# Reshaping a minibinder against a Gemmobacter oxidoreductase

The target is an oxidoreductase molybdopterin-binding domain-containing protein from Gemmobacter, or possibly one domain of it. All structures and outcomes here are computed, and none comes from an experiment.

Target sequence: MTRMLPARNVLLGASLSLCAFAAVAAGQEDVLLTVTAADGAQHDFDRAALEVLPQVSFTTRTIWTEEPTTFTGPPLKAVLEQSGIEGGDVQLLALNDYAIDLKWAEIEEKAPIIATRINGAEFTVRDNGPLWVMYPFDSDIRYQDEIIYASSVWQLIAISAVTP

Starting design, a 72-residue minibinder: QEELRLILRVRAKINGVDRDFEVYMDSDGKDAYIKDVETKEFIDQVMGQAIVQALRSIPGVEEIEFYLPEDQ

The binder's strands lie against target I63, W64 and E66. A loop sets binder Q49 among target N96, Y98 and W154, while the helix and a later loop meet the target's surface from Q144 to A150. Below, residues belong to the binder unless marked as the target's.

## Candidate 1: R5Q and Q49F

R5, on the first strand, forms a salt bridge with target E66. Q49 hydrogen-bonds to target N96 and W154 and rests against target Y98. The variant is predicted to perform far worse than the starting design. It has no reliable binding pose, so lost polar pairing is only a plausible cause. Both swaps are dropped.

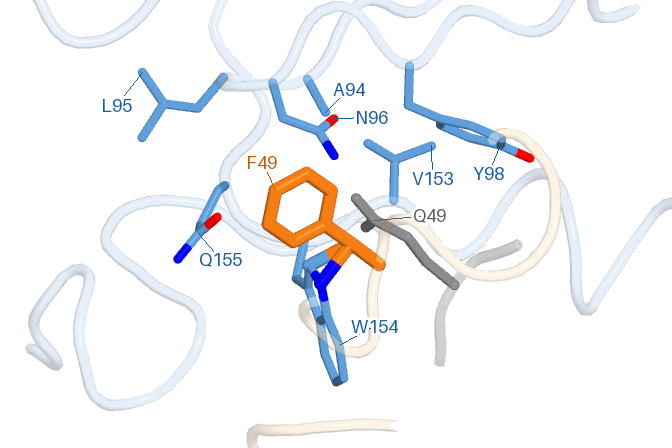
Q49F near target N96, Y98 and W154, with the old side chain gray, the new one orange and target residues blue. Dashes in these pictures mark polar contacts in a single prediction; the text goes by what most predictions agree on, which may be fewer bonds.

## Candidate 2: A54G and F66M

Helix residue A54 has no lasting target contact, while loop residue F66 lies against target E146 and Y149. Swap in A54G and F66M and the design ends up a stronger predicted binder.

M66 also reaches target D145, perhaps because methionine bends more readily than a ring. G54 stays out of contact, and L8's packing with target I63 and Q53's bond to the target A99 backbone are lost. Neither swap can be credited alone, and both join the best design so far.

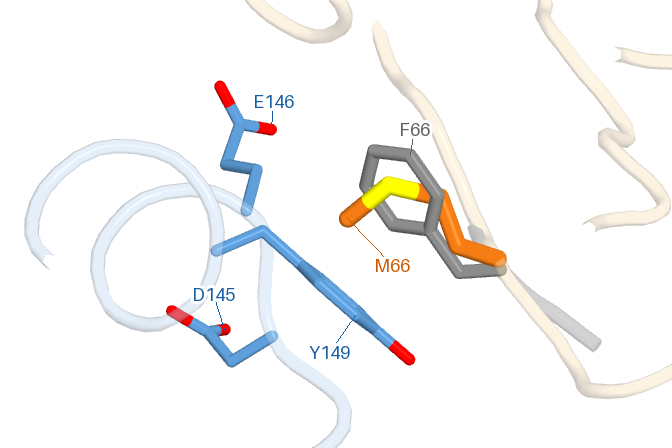
F66M beside target D145, E146 and Y149.

## Candidate 3: Q49L and R56Q

Q49 bonds to target N96 and W154, and R56 on the helix forms a salt bridge with target E146. The short version: binding is predicted to be worse than for the best design so far.

L49 fits against target Y98, V153 and W154, but its side chain cannot hydrogen-bond. Q56 keeps a neutral hydrogen bond to target E146. Packing apparently fails to repay the weakened polar interactions, and neither swap stays.

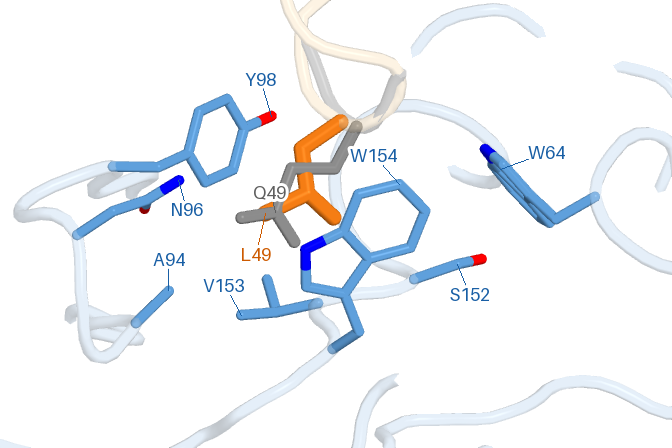
Q49L among target N96, Y98, V153 and W154.

## Candidate 4: Q49F and I51E

Q49 sits between target Y98 and W154, while helix residue I51 only grazes target I63 and W64. These swaps probably impair binding severely, according to the prediction. No dependable pose emerges. Losing the amide or putting a charge near hydrophobic groups could be responsible, and both swaps are discarded.

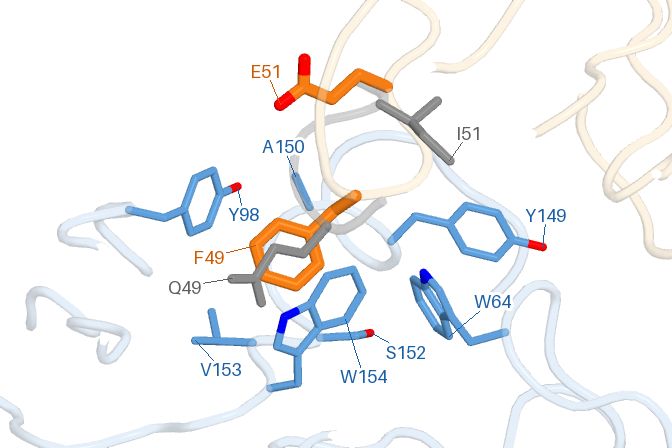
Q49F and I51E with target W64, Y98, Y149 and W154.

## Candidate 5: V52Y and Q53F

On the helix, V52 touches target E146 and A150, and Q53 touches target Y98. In this variant, the binder's modelled hold on the target is weaker.

Y52 adds target I147 and F53 adds target I100, but Q49 loses its bond to target N96. The larger rings may nudge the loop out of position, so extra contact need not help. The pair is set aside.

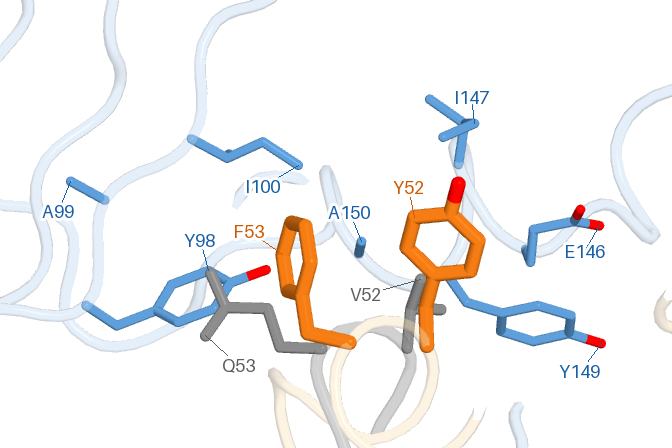
V52Y and Q53F near target Y98, I100, E146, I147 and A150.

## Candidate 6: L8K and D28T

First-strand L8 now just brushes target I63 and Y149, and loop residue D28 has no regular partner on the target. With these swaps in place, the binder is predicted to fall far short of the best design so far. Its placement is uncertain, though lysine may be unwelcome beside those largely nonpolar side chains. Neither swap is kept.

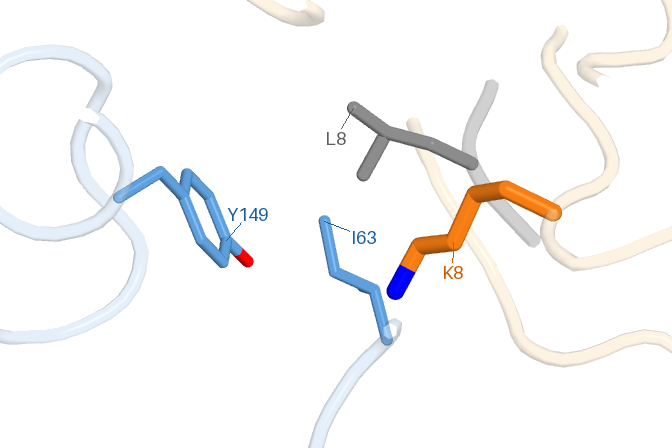
L8K beside target I63 and Y149.

## Candidate 7: R56E and L68S

R56 pairs with target E146, and loop residue L68 lightly touches target I63, Q144 and Y149. Against the target, the variant is computed to perform much worse than the best design so far and is dropped. No pose is trustworthy, but E56 could repel target E146, and serine offers little hydrophobic surface.

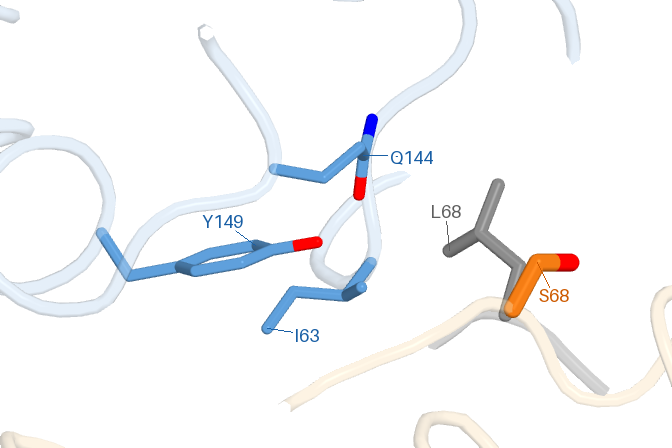
L68S, overlaid on the earlier design's pose, near target I63, Q144 and Y149.

## Candidate 8: D44V and V52I

D44, on the fourth strand, makes no consistent target contact, and V52 meets target E146 and A150. Make both swaps and predicted binding ends up about level with the best design so far.

I52 adds target Y149, Q53 gains a hydrogen bond to target Y98, and V44 remains uninvolved. Position 52 seems to tolerate a little more aliphatic bulk, but the swaps are not carried forward.

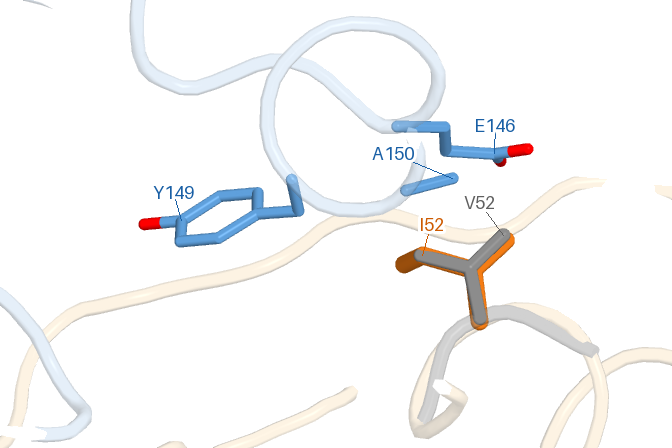
V52I with target E146, Y149 and A150.

## Candidate 9: M47Q and M66Q

Fourth-strand M47 skims target N96 and Y98, while M66 lies against target D145, E146 and Y149. The prediction in short: likely far worse binding. The model cannot place this binder reliably. Removing nonpolar cover from target Y149 may contribute, though the swaps cannot be separated. Both are dropped.

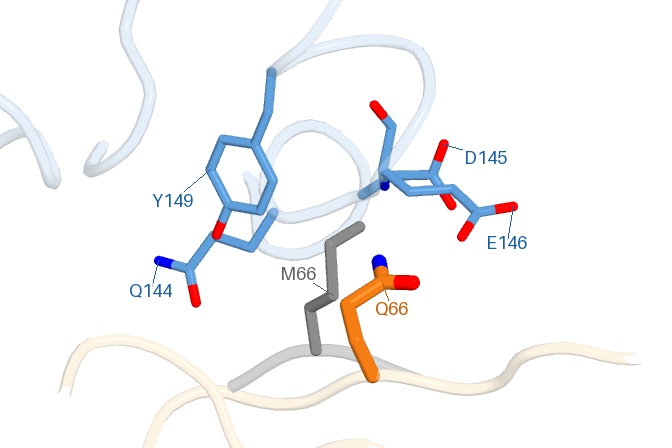
M66Q near target Q144, D145, E146 and Y149.

## Candidate 10: S27Q and A50R

Both sit in loops, S27 without a stable target contact and A50 against target Y98. The pair probably makes little difference to computed binding.

R50 still meets target Y98, Q27 grazes target E66, and L68 settles against target Q144. R5's salt bridge and Q49's backbone bond to target Y98 disappear, so gains and losses may cancel. Neither swap is retained.

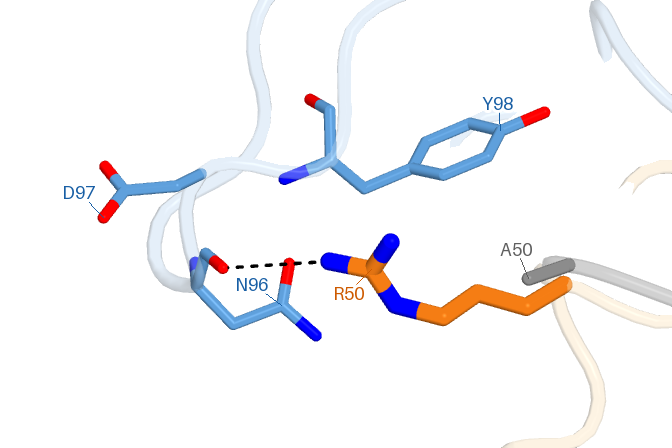
A50R beside target N96, D97 and Y98.

## Candidate 11: R5A and I64N

R5 both lies against and charge-pairs with target E66, whereas fifth-strand I64 hardly reaches target E146. In this variant, the binder's predicted hold is far weaker, and the swaps are discarded. No clear pose results. Alanine lacks arginine's reach, and a polar residue at binder position 64 might unsettle the fold.

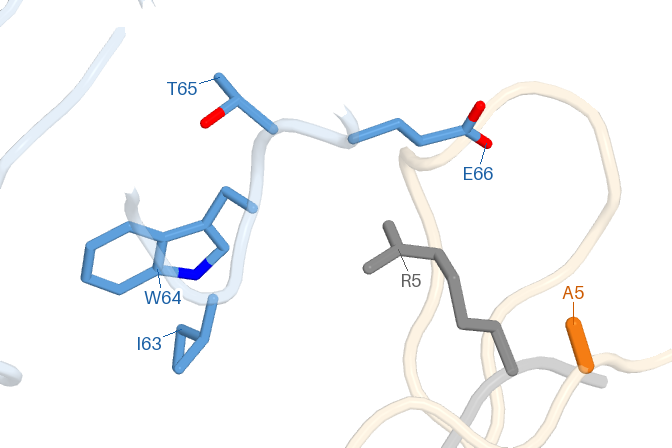
R5A, overlaid on the earlier design's pose, near target I63, W64, T65 and E66.

## Candidate 12: D28S and M47R

D28 has no steady interface role, and M47 lies at the fringe of target N96 and Y98. With both swaps in place, the binder appears to match the best design so far in predicted binding.

S28 stays uninvolved, and R47 only brushes target N96. L68 gains packing with target Q144 as R5 loses its salt bridge, possibly an even trade. The pair is left behind.

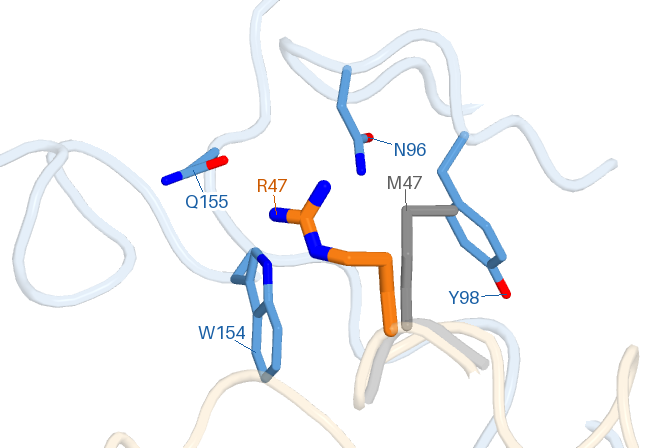
M47R near target N96, Y98, W154 and Q155.

## Candidate 13: M47N and I64L

Both strand residues make only glancing contact, M47 with target N96 and Y98, and I64 with target E146. Against the target, the variant is predicted to perform better than the best design so far, and both swaps are kept.

N47 grazes target N96 and W154, L64 grazes target E146, and L68 gains packing with target Q144. These small shifts do not explain the improvement.

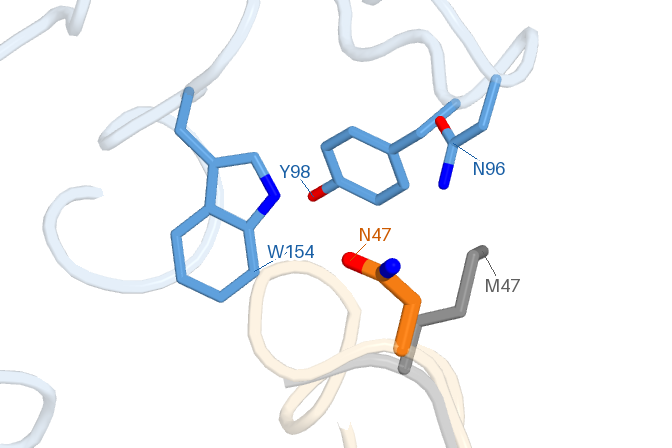
M47N beside target N96, Y98 and W154.

## Candidate 14: Q53R and Y67F

Q53 now touches target Y98 only lightly, and loop residue Y67 has no persistent target contact. Swap in both and the design is expected to bind much like the best design so far.

R53 rests on target Y98 and bonds to the target A99 backbone, without evident benefit. F67 remains disengaged. Neither swap is adopted here.

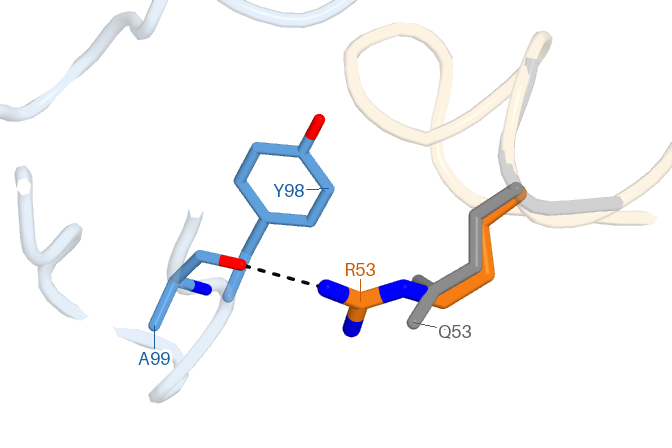
Q53R with target Y98 and A99.

## Candidate 15: M66N and Y67F

M66 currently lies against target E146 and Y149, while its neighbour Y67 has no settled contact. The prediction is that these swaps probably improve binding, and both enter the best design so far.

N66 lets go, and F67 takes over, covering target Q144, D145, E146 and Y149. P69 replaces L68 against target Q144, and V52 gains target Y149. Since F67 stays disengaged alongside M66 in candidate 14, asparagine may let the loop rearrange and turn the ring toward the target.

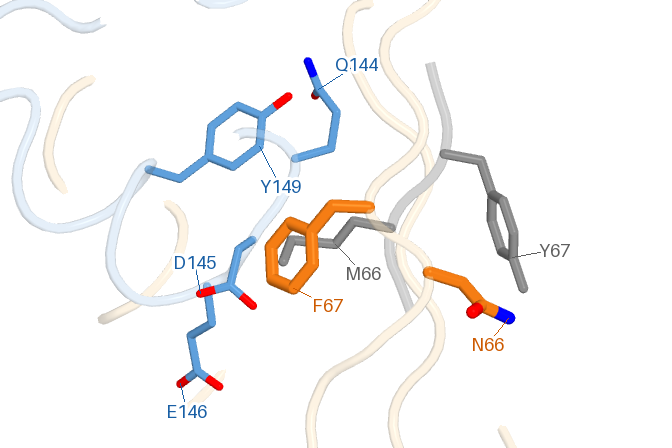
Y67F and M66N near target Q144, D145, E146 and Y149.

## Candidate 16: Q45R and N66F

Neither fourth-strand Q45 nor loop residue N66 holds a lasting target contact. In this variant, the binder's computed hold on the target is far weaker, so both swaps are dropped.

R45 stays out of contact. F66 takes target E146 and Y149 away from F67, and P69 loses target Q144. The adjacent rings seem to compete for one patch, although an effect of Q45R cannot be excluded.

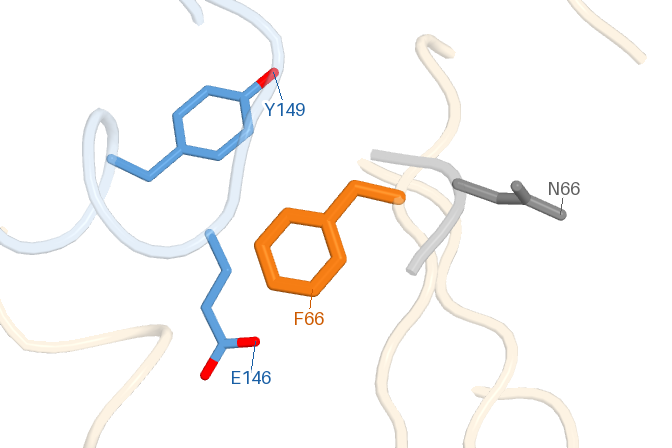
N66F beside target E146 and Y149.

## The final design and what the target wants

Candidate 15 is the best overall, carrying M47N, A54G, I64L, F66N and Y67F relative to the start. It is predicted to bind far better than the starting design, with a confidently modelled interface.

Final sequence: QEELRLILRVRAKINGVDRDFEVYMDSDGKDAYIKDVETKEFIDQVNGQAIVQGLRSIPGVEELENFLPEDQ

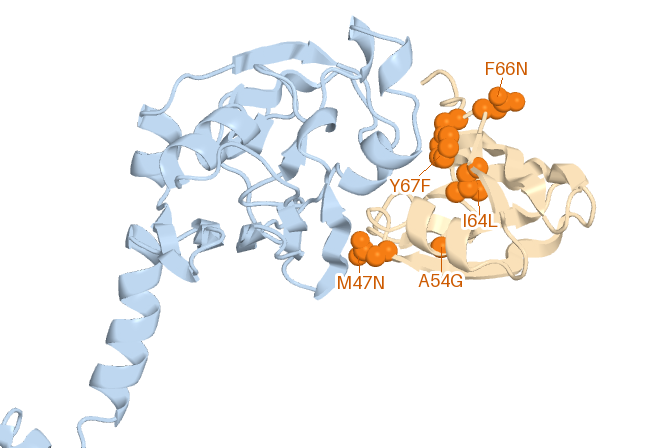
The final complex, with the target pale blue, the binder pale orange and side chains that differ from the start as orange spheres.

The predictions favor glutamine at binder position 49, bonding to target N96 and W154 while resting on target Y98, and arginine at 56 opposite target E146. They also favor a modest aliphatic residue at 52, and phenylalanine at 67 over target Y149, with a small polar neighbour at 66 and P69 against target Q144. N47 and L64 are favored as a pair.

In support, binder I7, L8 and M25 supply nonpolar surface for target I63 and W64, and the G48 backbone bonds to target W64. R5 lies along target E66, though its salt bridge seems dispensable, and K30 bonds to the backbone of target V125 and R126.

Because the swaps come in pairs, the cautions are inferences. The predictions argue against hydrophobic residues at 49, losing the positive charge at 56, charges at 8 or 51, shortening R5, and rings together at 52 and 53 or two phenylalanines at 66 and 67.